**Mutant notes: a nanobody against Hyphomicrobiales gluconokinase**

The target is gluconokinase from Hyphomicrobiales; the sequence shown may be one domain of it.

Target sequence: MKQAIIVMGVSGCGKSTVGEELAEQLGVPFMEGDKLHPQSNVDKMAAGQPLNDDDRWPWLDLVGAELHKGYEADGIVVSCSALKKTYRDRLRDACGGPLAFVYLEGSEALLTERMGARTGHFMPLSLLQTQLATLEVPTGEPGVVTVSIAATPEEITENALKGLTAL

Starting nanobody: QVQLAESGGGLVQPGGSLRLSCSASGGHSGFDATGWYRQAPGKQRELVASIFDFEGYFTNYADSVKGRFTISRDNVEKRVYLEMNNLKPEDTAVYYCNALAMDKDYWGQGTQVTVSS

The predicted pose of the binder on its target:
Amino acid sequence: MKQAIIVMGVSGCGKSTVGEELAEQLGVPFMEGDKLHPQSNVDKMAAGQPLNDDDRWPWLDLVGAELHKGYEADGIVVSCSALKKTYRDRLRDACGGPLAFVYLEGSEALLTERMGARTGHFMPLSLLQTQLATLEVPTGEPGVVTVSIAATPEEITENALKGLTAL
Amino acid sequence: QVQLAESGGGLVQPGGSLRLSCSASGGHSGFDATGWYRQAPGKQRELVASIFDFEGYFTNYADSVKGRFTISRDNVEKRVYLEMNNLKPEDTAVYYCNALAMDKDYWGQGTQVTVSS
Repeated sequence: MKQAIIVMGVSGCGKSTVGEELAEQLGVPFMEGDKLHPQSNVDKMAAGQPLNDDDRWPWLDLVGAELHKGYEADGIVVSCSALKKTYRDRLRDACGGPLAFVYLEGSEALLTERMGARTGHFMPLSLLQTQLATLEVPTGEPGVVTVSIAATPEEITENALKGLTAL
Repeated sequence: QVQLAESGGGLVQPGGSLRLSCSASGGHSGFDATGWYRQAPGKQRELVASIFDFEGYFTNYADSVKGRFTISRDNVEKRVYLEMNNLKPEDTAVYYCNALAMDKDYWGQGTQVTVSS
């Protein structure tokens, strides 16, 4: 079945891990949406400066173009945070066909526990809280599969596949 | 499976500079966080610097290296670097690349950095 799929969520939720596994099981390419940023955005992020929406529109158009190409071919999985509905709507318009979103849902407590307790990597709570505050939860929007990250990566991928089939 | 490989270690005089590089192969290409740890003889492994895969790239440094070390990431070459300037004998250690993907940690084999006059 040909599908264009976004795996979305806040940083630390496992978008690339789940996205790569999902793409492998579906037999389609996987692409990291963050790698499609124009050089100006890359330079801005490397300097520690936040992106605004004007910075994001050209990037989202590039992501949408890749989704369109994949939809017309055999399918594609793309990781993209896609935190606001207006970003998701732009991606839906650009895809040119049905676009599914796998939303990886995790509580602040779970994300903090996984990132902070296990590896010694420090991610300030304020950074996670900013992303969670930016997130406009997509549950109930067309083509959205919500999957809890309170599971192993293999279980998360299996649940994503089941949800995608039920669409 | 994911494998991390470090390079760029060596012997350097106090005040010198080195650039460590870390690359990933064999599996997943994206990580939630990457960083550098070090372990000196007889001491516990400690975090040196980390970079979170976050919009705007968040970096964190150990107090002992702030202002001297810089972590960076090259998304095109899929590499993480540690620029080490004004090196001191206290920086002598094995430096390990680390990457975090969901509930798994990946570690490199380590590269020796020796700062000696």

Nothing here was tested at the bench: the structures are computed, and every effect on binding is a model's prediction.

The first mutant took the starting design as the running best and carried one change, histidine 28 to threonine. His28 sat in CDR1, where it hydrogen-bonded to and packed against the target's Glu20, on a helix. After histidine 28 to threonine, the binder was predicted to bind about as before, so the starting design stayed the running best. Thr28 only grazed Glu20 and Glu32. Elsewhere, the binder's Phe54 picked up Met123 and Leu128, and Leu100 picked up Arg118, which may have made up for the weaker contact at 28.

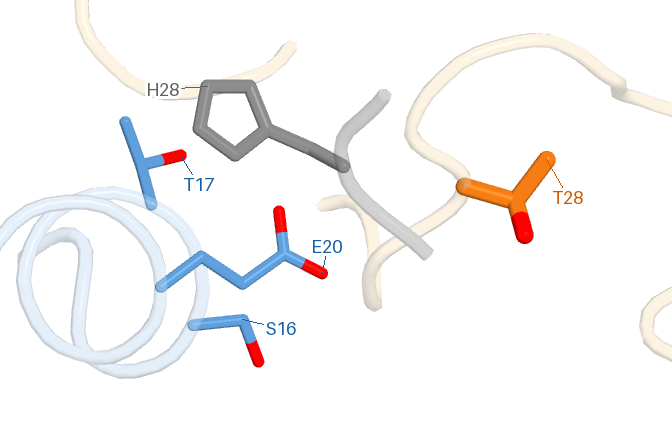
Close-up of histidine 28 to threonine, with the old side chain gray, the new one orange and the target's Ser16, Thr17 and Glu20 blue. Here and below, any dashes link polar atoms that lie close in one sampled model; the description keeps to bonds found in a majority of the models.

The next mutant combined aspartate 32 to threonine, phenylalanine 52 to serine, glycine 56 to asparagine and aspartate 105 to isoleucine. Asp32, in CDR1, packed on the target's Gly12 and Met115. Phe52, in CDR2, lay against Met115, His121, Phe122 and Met123. Gly56 made only slight contact with Met45, and Asp105, in CDR3, packed on Thr119. Our calculations indicated that the four changes together disfavored complex formation with the target, and the starting design was kept. The model gave no pose reliable enough to read new contacts from. Small, polar Ser52 probably could not replace the nonpolar surface of Phe52, but the four effects cannot be separated.

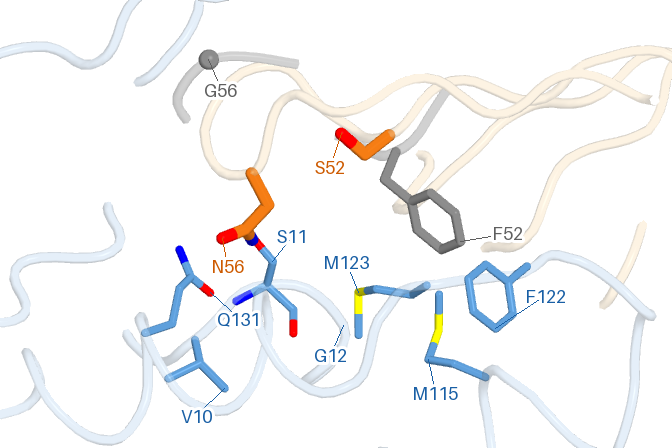
Close-up of glycine 56 to asparagine and phenylalanine 52 to serine, laid onto the earlier design's pose, near the target's Ser11, Met115, Phe122 and Met123.

Another set of four followed: histidine 28 to asparagine, glutamate 55 to proline, methionine 102 to leucine and aspartate 105 to glutamate. His28 still held Glu20. Glu55, in CDR2, formed a salt bridge with the target's Arg56. Met102, in CDR3, packed on Gly14, Thr17 and Pro153, while Asp105 packed on Thr119. Introduced into the binder, the set gave a predicted affinity that was improved, and this mutant became the running best. Asn28 now hydrogen-bonded through its side chain to the backbone of Thr17 and still packed on Glu20. Pro55 packed on Asp34 and Met45, and Glu105 had no steady contact. Leu102 kept its old neighbors and added Ile149 and Ile156. Asp32 gained a side-chain bond to the backbone of Gly14, and Asp53 a salt bridge with Lys35. The wider nonpolar contact at 102 may have helped, though no single change can be credited.

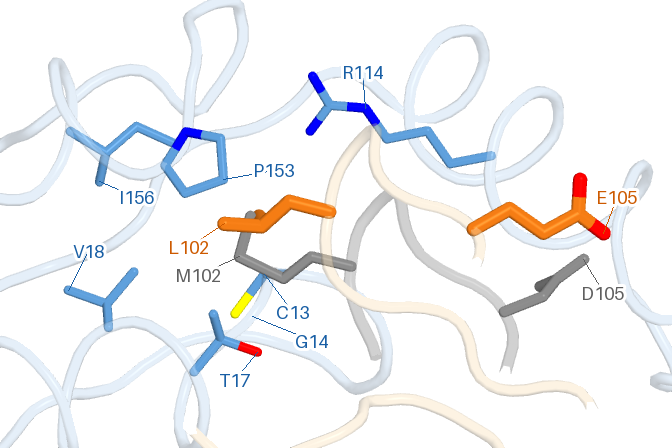
Close-up of methionine 102 to leucine and aspartate 105 to glutamate, near the target's Gly14, Thr17, Pro153 and Ile156.

Next came a single change, leucine 102 to phenylalanine. Leu102 packed on the target's Gly14, Thr17, Ile149, Pro153 and Ile156. For leucine 102 to phenylalanine, the model expected binding to fall, and Leu102 was kept. Phe102 reached Cys13 and Arg114 but left Thr17. In CDR1, Gly30 lost its backbone bonds to Thr17 and Glu20, and Asp32 lost its bond to Gly14. The larger ring may have fitted this site less well and disturbed the neighboring loop.

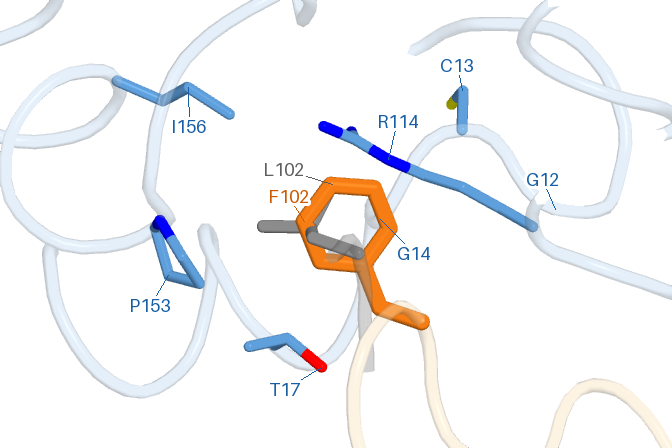
Close-up of leucine 102 to phenylalanine, near the target's Cys13, Gly14, Arg114, Pro153 and Ile156.

The following mutant carried aspartate 32 to glutamate, proline 55 to glycine, glycine 56 to serine and aspartate 103 to alanine. Asp32 packed on Gly12 and bonded to the backbone of Gly14. Pro55 packed on Asp34 and Met45, Gly56 grazed Met45, and Asp103, in CDR3, lightly touched Arg114, Ala151, Thr152 and Pro153. Once this variant was considered, binding to the target was expected to decrease greatly relative to the running best, which was retained. Glu32 kept the bond to Gly14 and added packing on Met115. Gly55 and Ser56 made only slight contact, and Ala103 gained a backbone bond to Arg118. Asn60 lost its bond and packing at Phe122, and Asn75 its packing on Lys35. These shifts do not clearly explain so large a predicted drop.

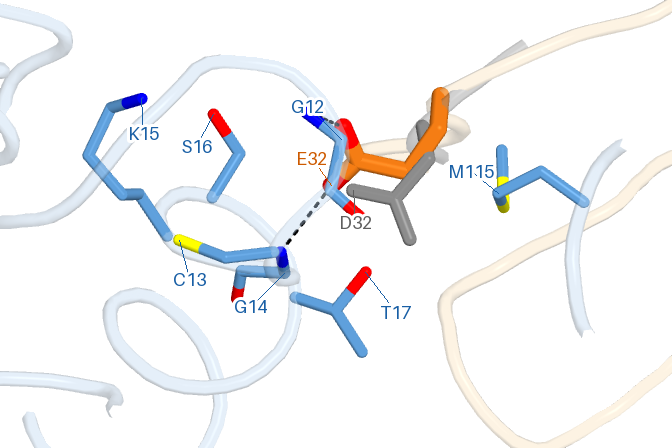
Close-up of aspartate 32 to glutamate, near the target's Gly12, Gly14 and Met115.

Aspartate 32 to glutamate returned in the next mutant, alongside aspartate 53 to methionine, tyrosine 57 to glutamate and leucine 100 to glutamate. Asp32 still held Gly14. In CDR2, Asp53 formed a salt bridge with the target's Lys35 despite lying near the like-charged Glu32, and Tyr57 hydrogen-bonded to and packed on Lys35. Leu100, in CDR3, packed on Arg118. After these four changes, the binder was predicted to bind far more loosely, and the running best did not change. No trustworthy pose came out, so the new contacts are unknown. Uncharged Met53 could not have kept the salt bridge to Lys35, which may be part of the reason.

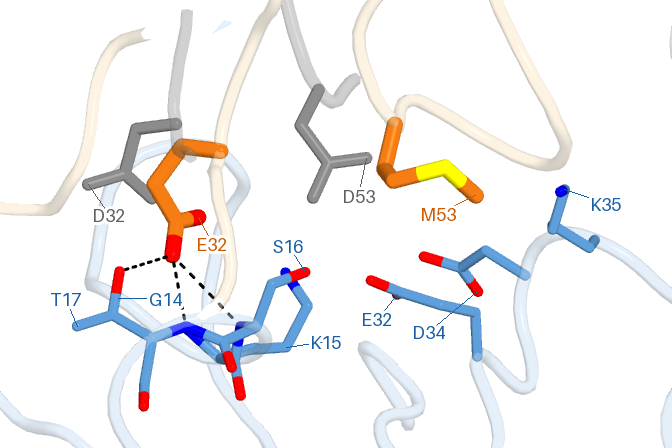
Close-up of aspartate 32 to glutamate and aspartate 53 to methionine, near the target's Gly14, Glu32, Asp34 and Lys35.

Position 102 was then changed again, leucine 102 to tryptophan. The leucine's neighbors were still Gly14, Thr17, Ile149, Pro153 and Ile156. Our calculations indicated that leucine 102 to tryptophan strongly disfavored complex formation with the target, so the leucine stayed. The model reached no dependable pose. Tryptophan is much bulkier than leucine, and this site may not have room for it.

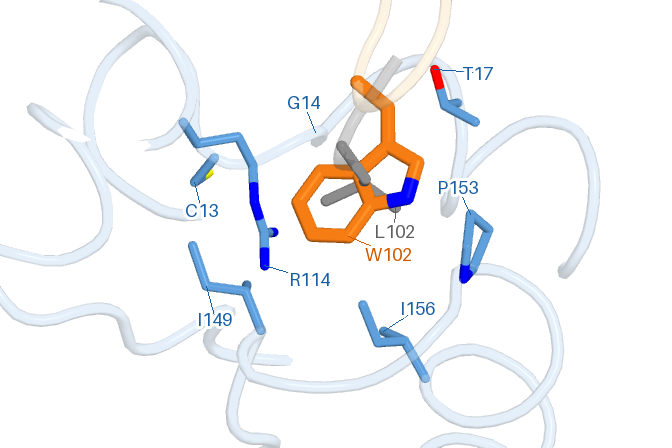
Close-up of leucine 102 to tryptophan, near the target's Gly14, Thr17, Ile149, Pro153 and Ile156.

One position along in CDR3, the next mutant had aspartate 103 to glutamate. Asp103 made only light contact with Arg114, Ala151, Thr152 and Pro153. Introduced into the binder, aspartate 103 to glutamate gave a predicted affinity that was compromised, and the change was dropped. Glu103 gained a backbone bond to Arg118 and packing on Pro153, but came close to the target's Glu154. Leu102 lost Ile149, and Asn60 lost its bond and packing at Phe122. Repulsion between the two negative charges is a likely contributor.

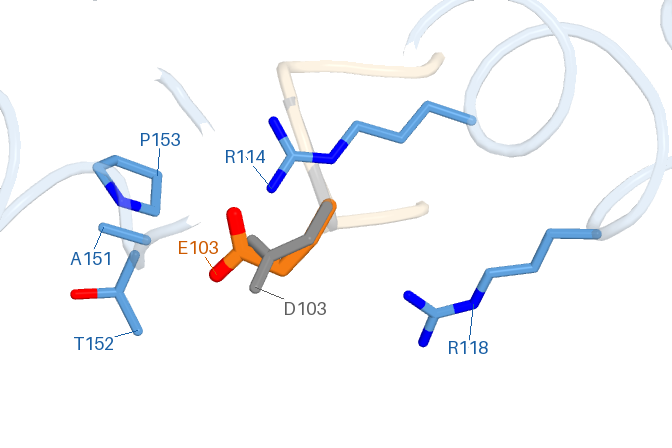
Close-up of aspartate 103 to glutamate, near the target's Arg114, Arg118, Thr152 and Pro153.

The next mutant joined phenylalanine 54 to isoleucine, tyrosine 57 to glycine, leucine 100 to aspartate and aspartate 103 to glycine. Phe54, in CDR2, packed on Ser11, Leu127 and Gln131. Tyr57 held Lys35, Leu100 packed on Arg118, and Asp103 made its light contacts around Pro153. For this combination, the model expected binding to fall steeply, and none of it was carried forward. Ile54 packed on Ser11 and Met123 but left Leu127 and Gln131. Gly57 had no steady contact, and Asp100 and Gly103 made only slight ones. Glycine has no side chain with which to hold Lys35, a probable part of the loss.

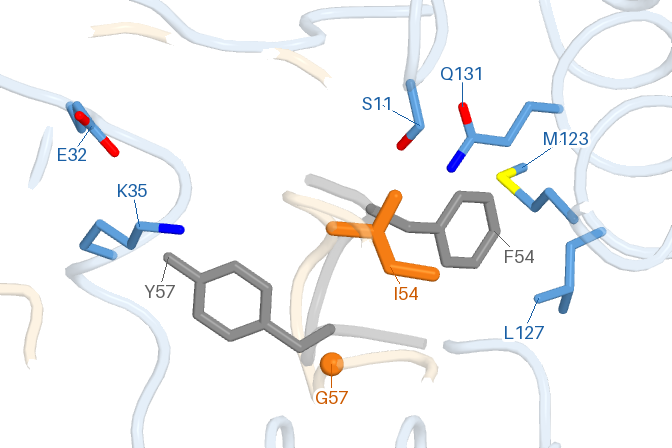
Close-up of phenylalanine 54 to isoleucine and tyrosine 57 to glycine, near the target's Ser11, Lys35, Met123 and Leu127.

In CDR1, serine 29 to glycine was the next change. Ser29 hydrogen-bonded to Glu20 through its backbone. Once the serine 29 to glycine variant was considered, binding to the target was expected to decrease relative to the running best, which kept its serine. Gly29 stayed near Glu20 without the bond. Lys78 gained a salt bridge with Glu20, but Asp53 lost its own with Lys35, and Asn60 let go of Phe122. Glycine makes a backbone more flexible, which may have made the bond at 29 harder to hold.

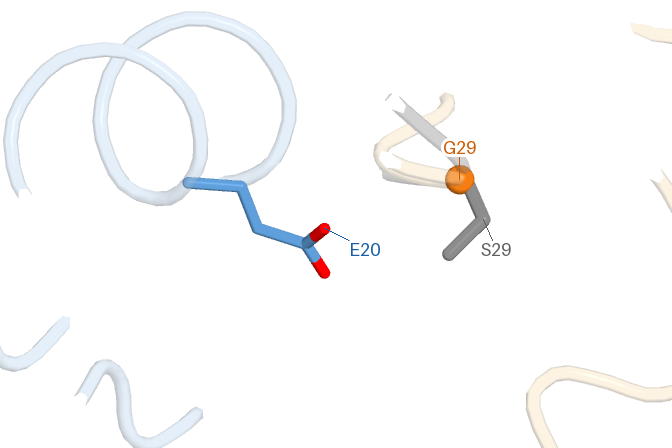
Close-up of serine 29 to glycine, near the target's Glu20.

Four changes came next: asparagine 28 to lysine, serine 29 to arginine, aspartate 32 to glycine and phenylalanine 58 to leucine. Asn28 bonded to the backbone of Thr17 and packed on Glu20, Ser29 made its backbone bond to Glu20, and Asp32 held Gly14. Phe58, in CDR2, packed on Pro124 and Leu127. After these changes, the binder was predicted to bind much more loosely, and the running best stood. The predicted pose was too uncertain to interpret. Gly32 lacks the side chain that bonded to Gly14, though the other three changes may matter as much.

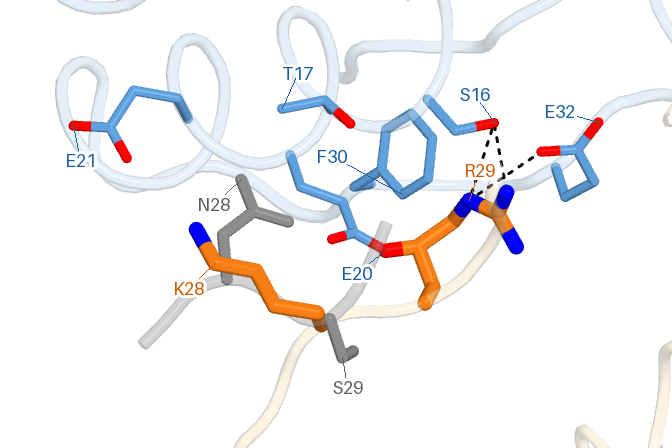
Close-up of asparagine 28 to lysine and serine 29 to arginine, near the target's Thr17, Glu20, Glu21 and Glu32.

The next mutant had only phenylalanine 54 to methionine. Phe54 packed on Ser11, Leu127 and Gln131. Our calculations indicated that phenylalanine 54 to methionine was roughly neutral toward complex formation with the target, so phenylalanine remained in the running best. Met54 kept Ser11 and Leu127 but lost Gln131. Lys78 gained a salt bridge with Glu20, while Asn60 lost its packing on Phe122. Methionine is also large and nonpolar, which probably let it stand in for the ring.

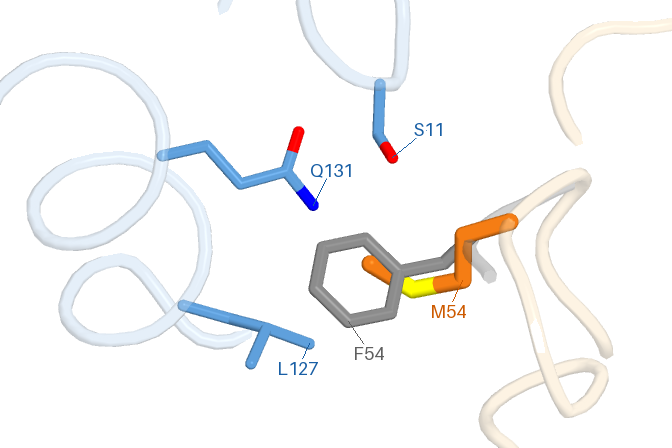
Close-up of phenylalanine 54 to methionine, near the target's Ser11, Leu127 and Gln131.

Serine 50 to methionine followed, at a CDR2 position where the serine barely met the target's Phe122. Introduced into the binder, serine 50 to methionine gave a predicted affinity that was improved, and Met50 was carried into the new running best. It packed on Thr119. Phe54 also reached Leu128, Asn60 bonded through its side chain to the backbone of His121, and Glu105 formed a salt bridge with Arg118. The longer nonpolar side chain probably filled space that serine had left open.

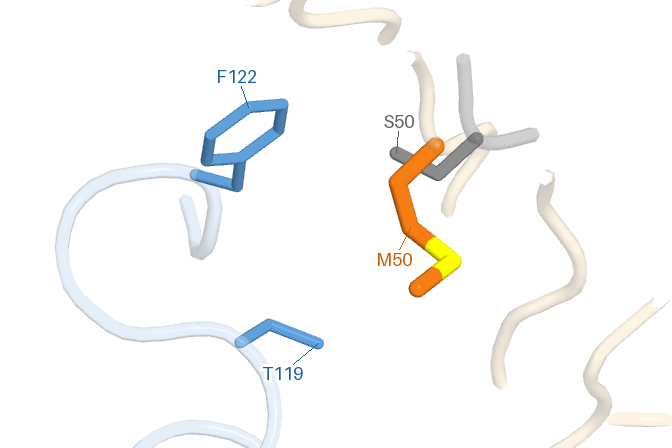
Close-up of serine 50 to methionine, near the target's Thr119 and Phe122.

The next mutant brought together asparagine 28 to isoleucine, serine 29 to tryptophan, phenylalanine 54 to leucine and leucine 100 to glutamine. Asn28 bonded to the backbone of Thr17, and Ser29 bonded to Glu20 through its backbone. Phe54 now packed on Ser11, Met115, Pro124, Leu127 and Leu128, and Leu100 on Arg118. For this set, the model expected binding to fall sharply, and the running best was unchanged. Ile28 kept only light contact, Trp29 retained the backbone bond, and Gln100 still packed on Arg118. Leu54 touched only Ser11 and Met123. Its smaller side chain may have covered too little of the nonpolar patch, although the changes were not tested apart.

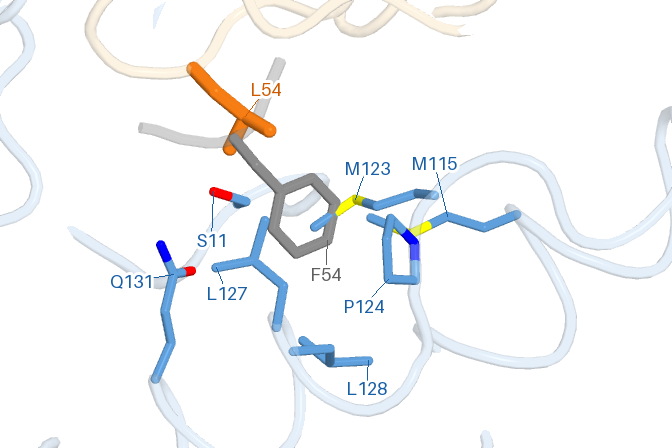
Close-up of phenylalanine 54 to leucine, near the target's Ser11, Met115, Met123, Leu127 and Leu128.

Position 29 was then changed alone, serine 29 to threonine, with the serine still making its backbone bond to Glu20. Once the serine 29 to threonine variant was considered, binding to the target was expected to stay about level with the running best, and serine was kept. Thr29 made the same backbone bond. Threonine is also small and polar, so the swap probably disturbed little.

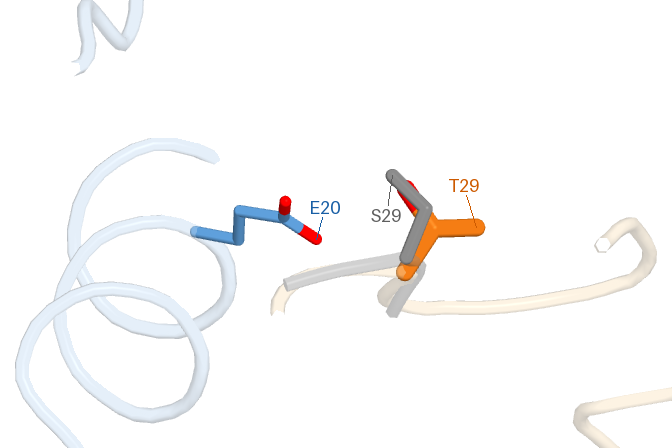
Close-up of serine 29 to threonine, near the target's Glu20.

Next, serine 29 to arginine, phenylalanine 52 to leucine, phenylalanine 54 to arginine and proline 55 to tyrosine were combined. Ser29 held Glu20. Phe52 packed on Met115, Thr119, Phe122, Met123 and Pro124, and Phe54 on its patch around Leu127 and Leu128. Pro55 made slight contact with Ser11, Met45 and Gln131. After these four changes, the binder was predicted to bind far more loosely, and all were set aside. No new contacts could be read with confidence. Arg54 would have put a positive charge against a largely nonpolar patch, a plausible share of the penalty.

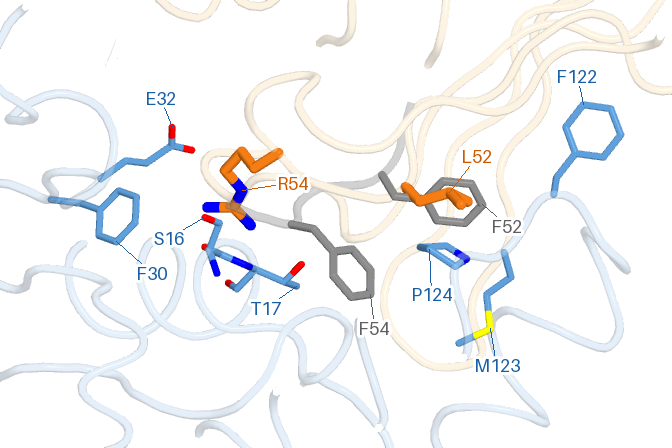
Close-up of phenylalanine 54 to arginine and phenylalanine 52 to leucine, laid onto the earlier design's pose, near the target's Phe122, Met123 and Pro124.

In CDR3, the next mutant had asparagine 98 to leucine. Asn98 had bonded to His121 in the starting design but had no steady contact in the running best. Our calculations indicated that asparagine 98 to leucine favored complex formation with the target, and Leu98 entered the running best. It packed on Arg118, as did Trp107. Leu100 moved from Arg118 to Met115, and Met50 added Phe122, while Asn60 lost its bond to His121. Leucine probably gave the long arginine side chain a nonpolar surface to lie against.

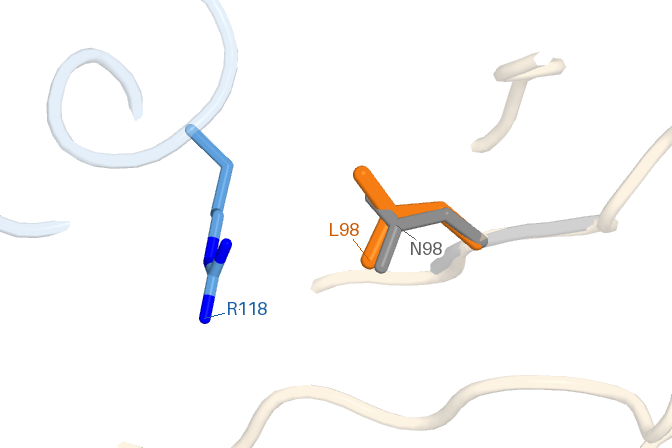
Close-up of asparagine 98 to leucine, near the target's Arg118.

The same position was changed once more, leucine 98 to glutamine, with the leucine packed on Arg118. Introduced into the binder, leucine 98 to glutamine gave a predicted affinity that was compromised, and Leu98 was kept. Gln98 made no steady contact. Leu100 returned to Arg118 and left Met115, and Trp107 lost Arg118. Leu102 and Asp103 gained backbone bonds to Arg118, which evidently did not compensate. Polar glutamine probably offered less nonpolar surface than leucine.

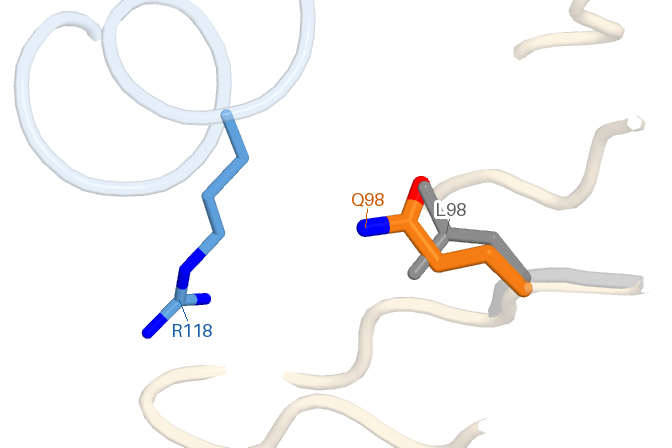
Close-up of leucine 98 to glutamine, near the target's Arg118.

The overall best was therefore the mutant with Leu98. It differs from the starting design by Asn28, Met50, Pro55, Leu98, Leu102 and Glu105, and is predicted to bind far better.

Final design: QVQLAESGGGLVQPGGSLRLSCSASGGNSGFDATGWYRQAPGKQRELVAMIFDFPGYFTNYADSVKGRFTISRDNVEKRVYLEMNNLKPEDTAVYYCLALALDKEYWGQGTQVTVSS

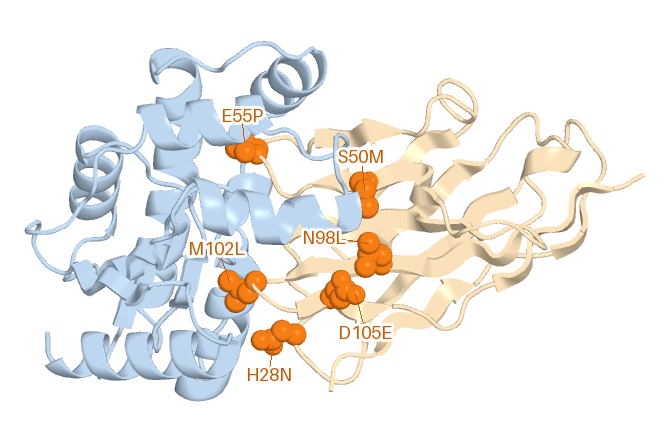
The whole final complex, with the target pale blue, the binder pale orange and the side chains that differ from the start as orange spheres.

For this target, the predictions favor a broad nonpolar center with polar anchors around it. In CDR2, position 50 wants a long nonpolar side chain such as methionine against Thr119 and Phe122. Position 54 wants a large one, phenylalanine or methionine, over Ser11 and Leu127; isoleucine, leucine and arginine there appeared only in combinations that fell. Phe52 and Phe58 are best kept, though their replacements were never tried alone.

In CDR3, leucine suits position 98, beside Arg118, better than asparagine or glutamine. Leucine also suits position 102, between Gly14, Thr17 and Pro153, where phenylalanine and tryptophan were both predicted to be worse. Leu100 is worth keeping, since its polar or charged replacements came only in losing groups. Position 103 should stay aspartate: glutamate alone was unfavorable, perhaps because of Glu154.

Around this center, position 29 wants a small polar residue, serine or threonine, whose backbone bonds to Glu20; glycine was worse. Asn28 and Asp32 reach the backbones of Thr17 and Gly14, while Asp53 and Tyr57 hold Lys35. These four look worth preserving, with less certainty, because the evidence against replacing them comes from combined changes. The main things to avoid are oversized rings at 102, lost nonpolar surface at 50, 54 and 98, and added negative charge near Glu154.